The target was large ribosomal subunit protein bL21c.

Target sequence: MKYAIVEISGRQFWIETGKYYDLNRIPTELEKEIILNRVLLANNDGEILIGKPYLDSVKVKGKILEHLRGRKTIVYKMRPKKKTRKKQGHRQDLTRVLIEEIKIN

Starting nanobody (numbered sequentially along the chain): QVQLQESGGGLVQPGGSLRLSCAASGFTFDNAVMSWVRQAPGEGREWVSSIFTIGGNTYYADSVKGRFTIARDNVKNTLYLLMDSLKSDDTAVYYCARFDLDTYKLSWGQGTQVTVSS

The predicted pose of the binder on its target:
């Protein structure tokens, strides 16, 4: 079984071939292929490879499936001097990426 | 220094169950992927299951999916592997591993032997 842990926009994702993931907006046309190259760790059928911090020998190929908007999230902030909550709305633009291949050289 | 200690291995009949434990210590903030990896005699290491310590997402190898359950006690920093419907092919030394997502260091335990035999 092949999987990888990739770093995207400061977050770490467990990825597998044939699955899709909703990532921060990637301004690329639908059906275009992309390379995720910040690979921290990869498993090649039981052999674990670890980056320092990234593995140059591992390339993750993905395909842009769609662009979508995330669910609106309300964030409360505590204000120490006023002891009140401040409500903030947030909606994240996302890109759905299908992982086509984890290539390990 | 991170320390991992497995326990709970032993001899069990086919179809039986075991629970493995891995006590983890030696880190201040627990942001990691914790894994079970096994090695049968004369074989390479085979990844079994993983869990993210933050968020709790779980992942399984196809060979164990539906039979094994990975779980974690966040308070005690203890990783578990609940193994049901054991087969002779599950005979191996089971290792606990921790990949720290802040330092990118991988740590291993000493292993615990699981033997499935009649």
């Amino acid at each position: 079984m092949k999987y990888a842990i990739v770093e995207i926009s400061g977050r770490q994702f467990w990825i597998e071939t044939g699955k899709y993931y909703d990532l921060n907006r990637i301004p690329t046309e639908l059906e275009k292929e992309i390379i995720l190259n910040r690979v921290l760790l990869a498993n090649n059928d039981g052999e674990i490879l670890i980056g320092k911090p990234y593995l140059d020998s591992v390339k993750v190929k993905g395909k842009i499936l769609e662009h979508l908007r995330g669910r609106k999230t309300i964030v409360y902030k505590m204000r120490p001097k006023k002891k009140t909550r401040k409500k903030q709305g947030h909606r994240q633009d996302l890109t759905r990426v299908l992982i086509e291949e984890i290539k390990i050289n | 220094q991170v320390q991992l200690q497995e326990s709970g291995g032993g001899l069990v009949q086919p179809g039986g169950s075991l629970r493995l434990s891995c006590a983890a210590s030696g880190f201040t903030f627990d942001n990691a992927v914790m894994s079970w990896v096994r090695q049968a005699p004369g074989e390479g290491r085979e990844w079994v299951s993983s869990i993210f310590t933050i968020g709790g997402n779980t992942y399984y190898a196809d060979s164990v999916k539906g039979r094994f359950t990975i779980a974690r006690d966040n308070v005690k920093n203890t990783l578990y592997l609940l193994m049901d419907s054991l087969k002779s092919d599950d005979t191996a030394v089971y290792y606990c591993a921790r990949f720290d997502l802040d330092t990118y260091k991988l740590s291993w335990g000493q292993g615990t032997q699981v033997t499935v035999s009649s």

All structures and binding outcomes described here were computed, and none was measured.

The model said L101N weakened the interface with the target. In the starting binder, this CDR3 leucine rested against the target's Q12. Asparagine is similar in size but polar, and with it no reliable bound arrangement emerged. An amide might look like a natural partner for glutamine, but the leucine's nonpolar surface was probably the more useful feature.

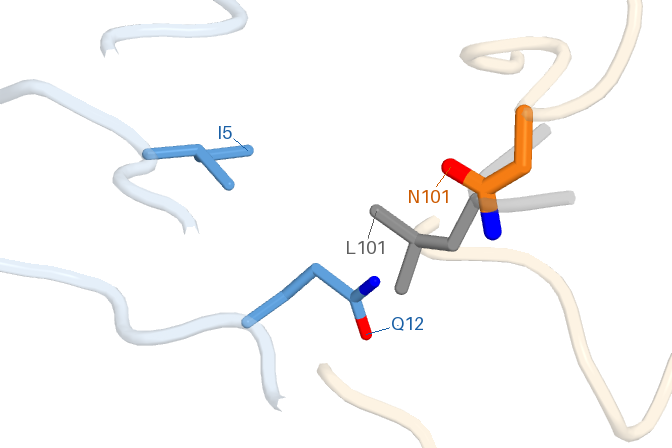
L101N laid onto the earlier design's pose, with the old side chain in gray, the new one in orange, and target residues I5 and Q12 in blue. These views use one predicted model apiece and draw its polar contacts as dashes; a bond that most other predictions lack is treated as absent in the text.

Let's talk about L101V, which hurt predicted binding. Valine kept the position hydrophobic, yet the complex could not be modelled with confidence. Being shorter than leucine and branched next to the backbone, it may have failed to reach the target's Q12. The starting sequence remained the working design.

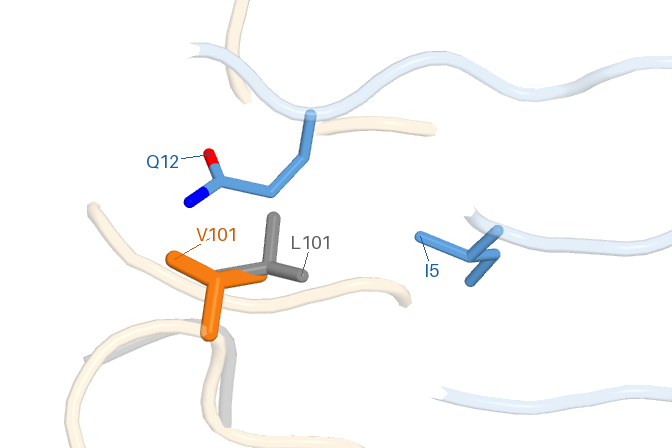
L101V superimposed on the earlier design's pose, beside target residues I5 and Q12.

The next replacement was Y104K, and the binder's predicted hold on the target was looser. The CDR3 tyrosine had hydrogen-bonded to the target's E7 while lying against its L40 and P53. Lysine could in principle pair with that glutamate, but no dependable pose came out. A flexible, charged side chain was presumably a poor cover for the leucine and proline.

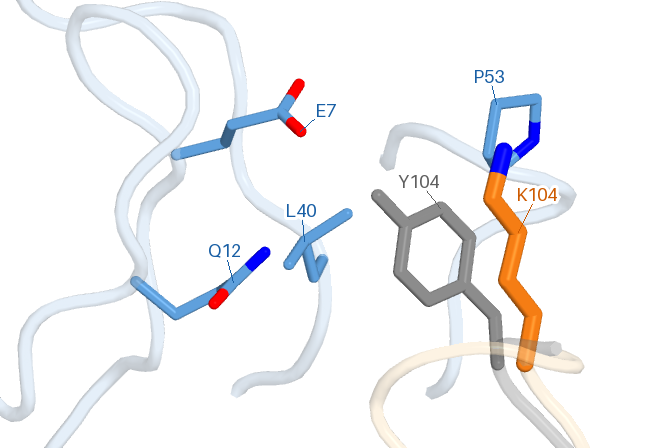
Y104K placed on the earlier design's pose, with target residues E7, Q12, L40 and P53.

F99I rendered the binder less potent at binding in the prediction. The phenylalanine, also in CDR3, had pressed against the target's L40 and L41, whereas the isoleucine design had no convincing placement. Both residues are hydrophobic, so the ring's reach or flat shape probably mattered.

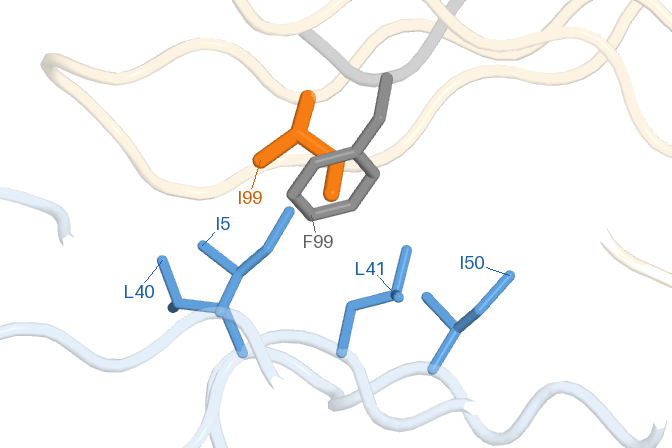
F99I among target residues I5, L40, L41 and I50.

For the binder carrying Y59F, predicted association was disfavored relative to the working design. The CDR2 tyrosine had leaned on the target's W14, and removing just its hydroxyl left the binding mode uncertain. No hydrogen bond to the target had been seen for that group, so the contacts did not explain the loss.

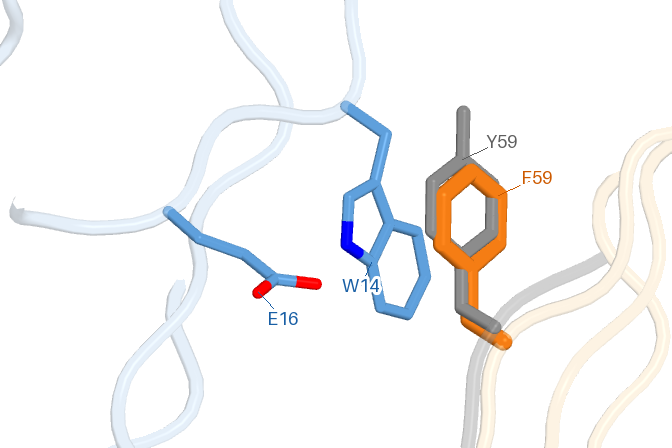
Y59F next to target residues W14 and E16.

According to the model, Y104I strengthened the interface. Isoleucine gave up the hydrogen bond to the target's E7, kept the contacts with its L40 and P53, and added one with its G51. The hydrogen bond was evidently dispensable, and a compact hydrocarbon seemed to suit this nonpolar patch better than tyrosine or lysine. Y104I entered the working design.

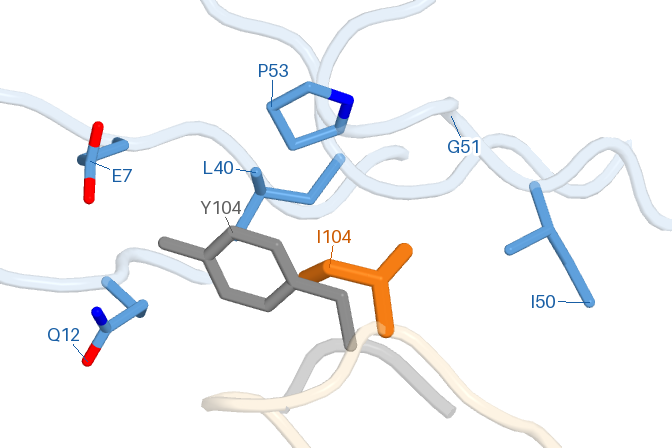
Y104I with target residues E7, Q12, L40, I50, G51 and P53.

Now for Y59A, which helped predicted binding greatly. Where tyrosine had met the target's W14, alanine touched both Y3 and W14. Other contacts shifted too: the binder's framework W47 left the target's Y3 and W14 for its K2, N43 and G46, and the binder's F99 lost a contact with target I5.

Removing the ring probably let the nanobody settle differently against the target, which phenylalanine would have been too bulky to allow. Y59A was carried forward alongside Y104I.

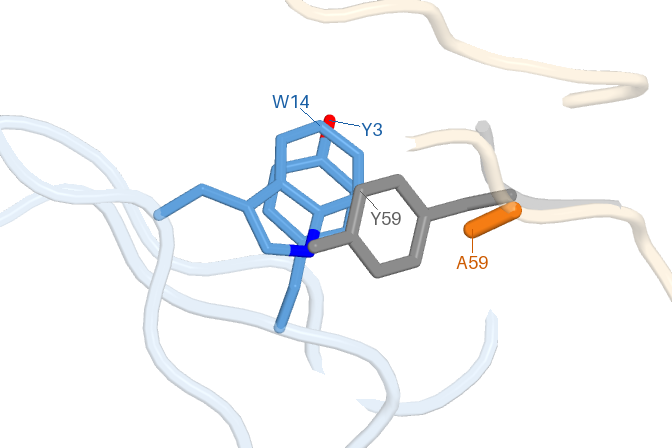
Y59A with target residues Y3 and W14, the earlier binder laid onto the variant's pose.

With L101F, the modelled hold on the target was neither tighter nor looser. Leucine by now touched the target's I5 and Q12, and phenylalanine did the same. Elsewhere, the binder's F52 picked up target I5 and F13, and its I104 picked up target G51, without net benefit. Position 101 seemed to need a hydrophobic residue of at least leucine's length, and leucine stayed.

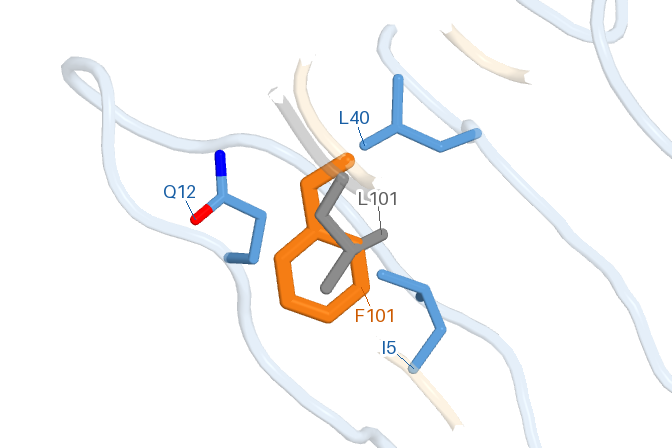
L101F alongside target residues I5, Q12 and L40.

F99M made the nanobody a far less potent binder in the model. The working design's phenylalanine had been nestled against the target's L40, L41 and I50, and methionine yielded no trustworthy complex. Taken with the isoleucine result, this suggested that a nonaromatic chain, whether branched or flexible, could not stand in for the ring.

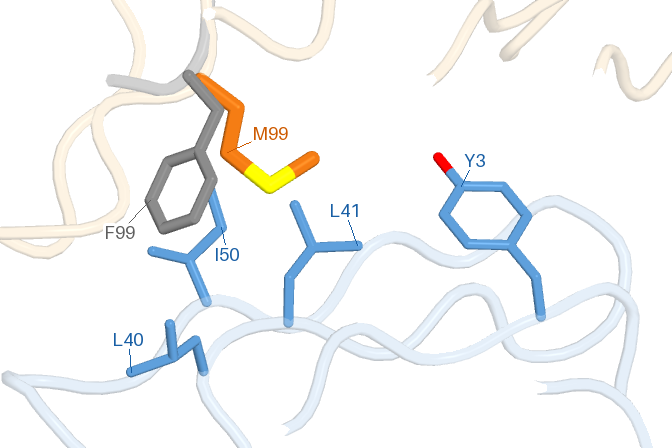
F99M overlaid on the earlier design's pose, with target residues Y3, L40, L41 and I50.

For the binder carrying I51M, computed association was on par with the working design. This CDR2 residue only grazed the target's W14, before and after, which probably explained its tolerance. A hydrogen bond appeared between the binder's N31 and the target's Q12 but brought no clear advantage, and the replacement was not kept.

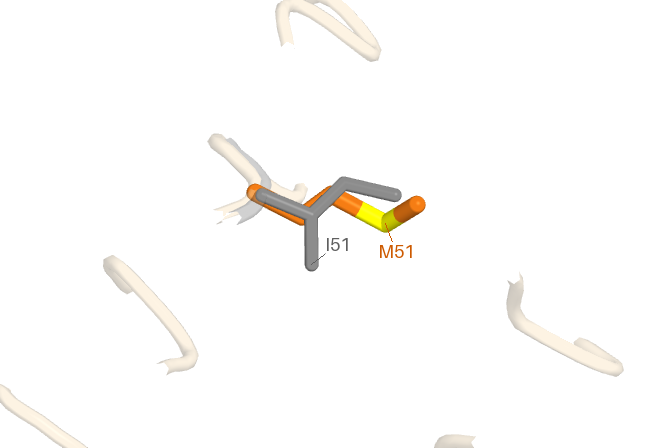
I51M, with no target residue near enough to be drawn.

The model said L106T weakened the interface severely. The CDR3 leucine had lain against the target's I50, a pairing of two nonpolar side chains. With threonine, the binder could not be placed reliably, perhaps because a shorter residue bearing a hydroxyl covered that isoleucine poorly.

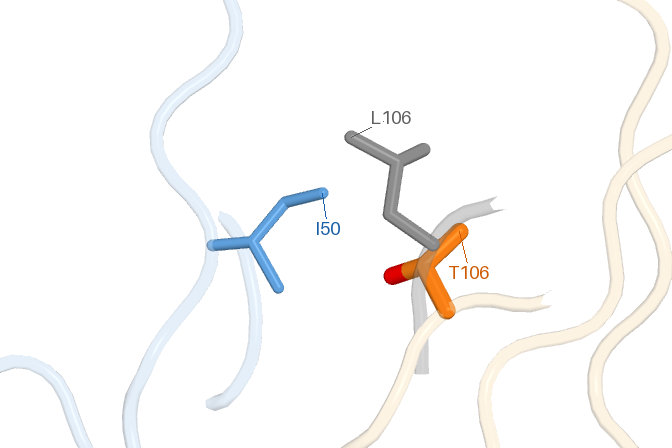
L106T beside target residue I50.

Consider S50L next: it badly hurt predicted binding. The CDR2 serine had hydrogen-bonded to the target's Y3 and fitted closely against its Y3 and W14. The leucine design had no well-defined pose. Leucine's side chain cannot make that bond and was probably too large for the space, though this design could not separate the two effects.

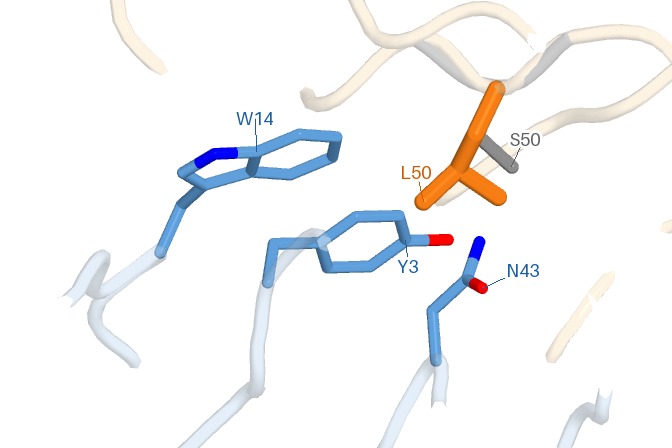
S50L set on the earlier design's pose, with target residues Y3, W14 and N43.

The replacement I104L left the predicted grip about the same. Leucine met the target's L40 and P53, just as isoleucine did in the working design. This patch appeared to accept an aliphatic side chain of that size wherever it branched. Isoleucine was retained.

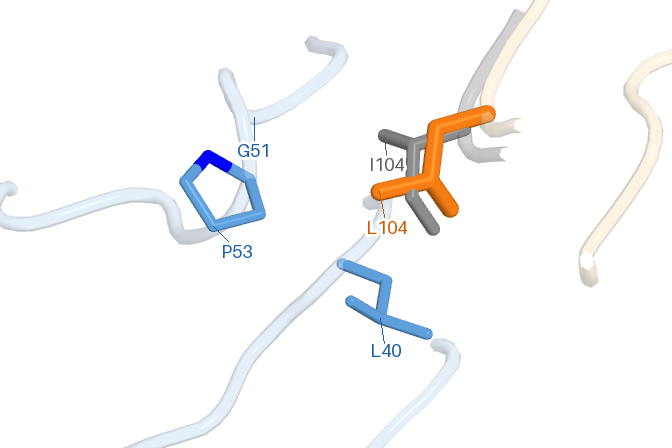
L104 and I104 in the I104L replacement, near target residues L40, G51 and P53.

L106G rendered the binder much less potent in computed binding. Glycine removed the side chain that had covered the target's I50, and no credible bound structure was found. Extra backbone flexibility may have contributed, but since threonine also fared badly, lost hydrophobic contact was the simpler reading.

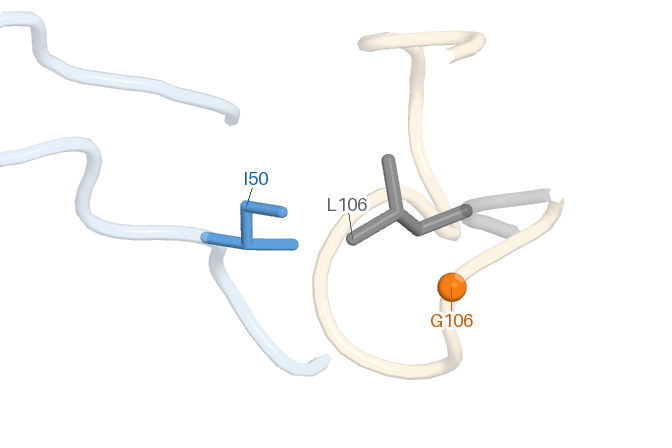
L106G mapped onto the earlier design's pose, with target residue I50.

For the binder carrying G55S, predicted association was favored over the working design. The CDR2 glycine had made no consistent contact, and serine only brushed the target's W14. Farther away, the binder's N31 gained a hydrogen bond to target Q12, and contact with target L40 passed from the binder's I104 to its L101.

Serine may have acted indirectly by restricting the loop's shape. The N31 bond alone was an unlikely explanation, since it had also appeared with I51M to no benefit. G55S joined the working design.

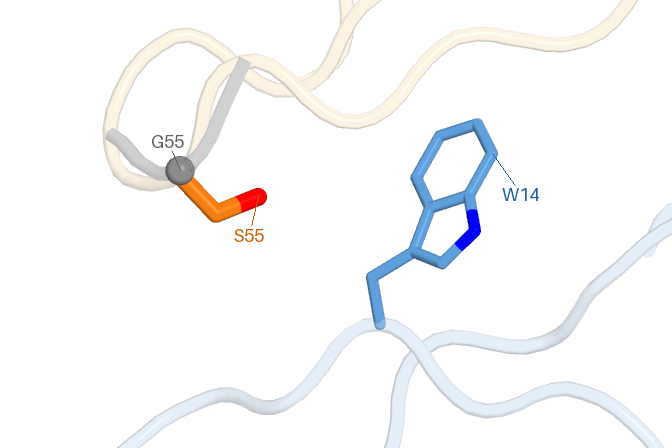
G55S shown with target residue W14.

In the model, S35G weakened the interface sharply. The CDR1 serine had only a glancing contact with the target's Y3, and glycine had no lasting contact at all. The binder's V33 also came away from Y3. These changes seemed small for so large a loss, so serine may also have supported the binder's local structure.

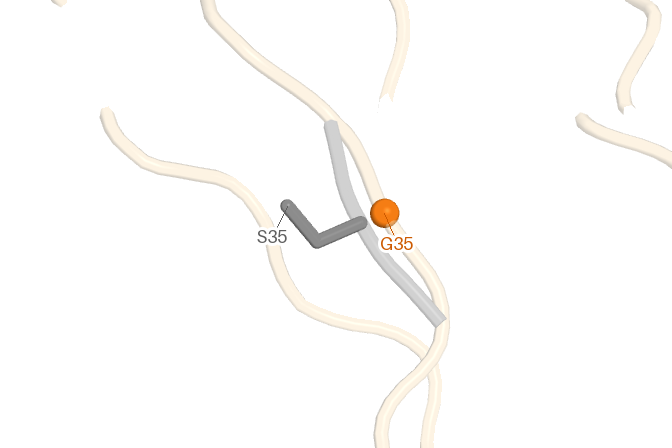
S35G, with the earlier binder laid onto the variant's pose and no target residue close enough to show.

Turning to F52Y, it did not appreciably change predicted binding. The CDR2 phenylalanine had touched the target's Q12 and W14, while tyrosine kept only W14. An aromatic ring against the tryptophan was plausibly the part that counted. The working design kept phenylalanine.

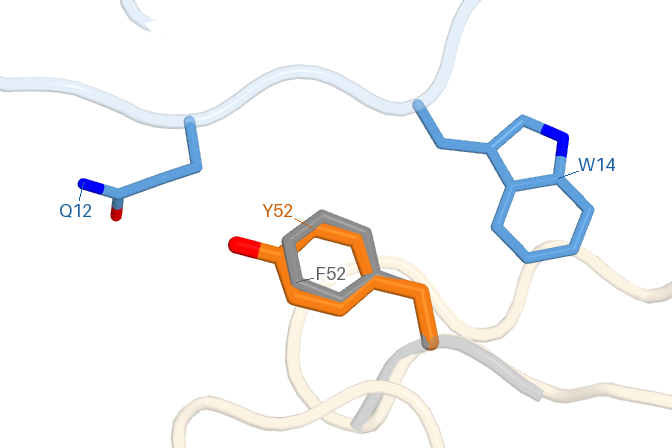
F52Y together with target residues Q12 and W14.

With the replacement N57W, the predicted hold became far looser. The CDR2 asparagine had sat against the target's W14. Tryptophan kept that contact and reached the target's E16, K19 and Y21 as well, while the binder's V33 lost target Y3. The wider footprint may have come at the cost of crowding charged side chains or nudging the binder out of position.

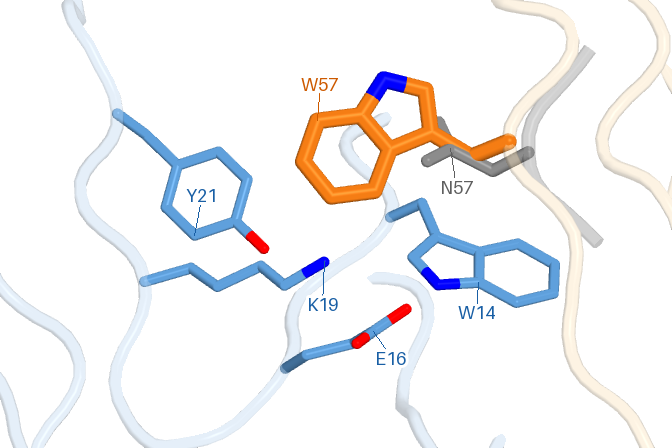
N57W amid target residues W14, E16, K19 and Y21.

F99H left the binder less potent by prediction. Histidine preserved phenylalanine's contacts with the target's L41 and I50 and added its I48. A flat ring thus seemed to fit the site, but a polar one was probably more costly to bury among these aliphatic residues. Phenylalanine stayed.

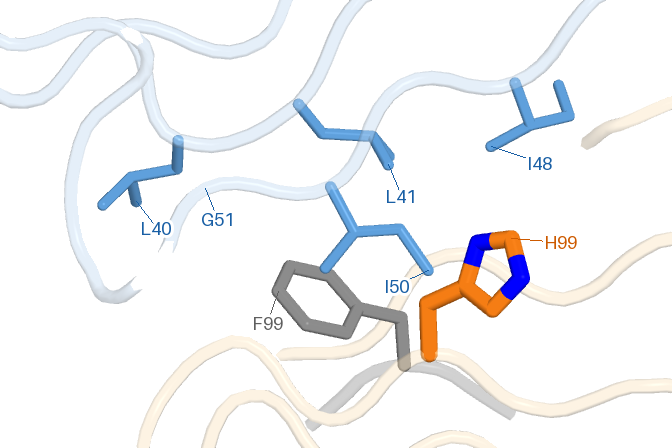
F99H surrounded by target residues L40, L41, I48, I50 and G51.

The best design overall was G55S+Y59A+Y104I. It was predicted to bind far better than the starting nanobody, and its interface was modelled with confidence.

Final sequence: QVQLQESGGGLVQPGGSLRLSCAASGFTFDNAVMSWVRQAPGEGREWVSSIFTISGNTAYADSVKGRFTIARDNVKNTLYLLMDSLKSDDTAVYYCARFDLDTIKLSWGQGTQVTVSS

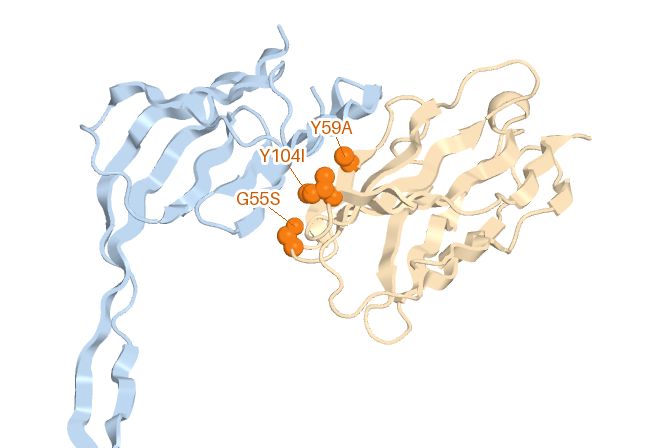
The whole final complex, with the target in pale blue, the binder in pale orange, and the side chains of G55S+Y59A+Y104I as orange spheres.

Taken together, the predictions favored a binder whose CDR3 laid nonpolar side chains across the target's L40, L41, I50 and P53. That meant phenylalanine at binder position 99, isoleucine or leucine at 104, and leucine at 106. Position 101, which also met the target's I5 and Q12, accepted leucine or phenylalanine.

Around the target's Y3 and W14, they favored small binder residues: a hydrogen-bonding serine at 50, alanine at 59, asparagine at 57, and serine over glycine at 35 and 55. Position 52 took either phenylalanine or tyrosine. The final model also paired binder N31 with target Q12, binder V33 with target Y3 and I5, and binder W47 with target K2, N43, G46 and I48, while binder D62 formed a salt bridge with target K2. Those binder positions were never varied, so their importance remained untested.

The predictions argued against shortening the binder's leucines at 101 and 106, putting polar or charged residues at the hydrophobic CDR3 positions, giving up the ring at 99, or placing bulk at 50, 57 or 59. They favored a close fit of the right shape and polarity over simply touching more of the target.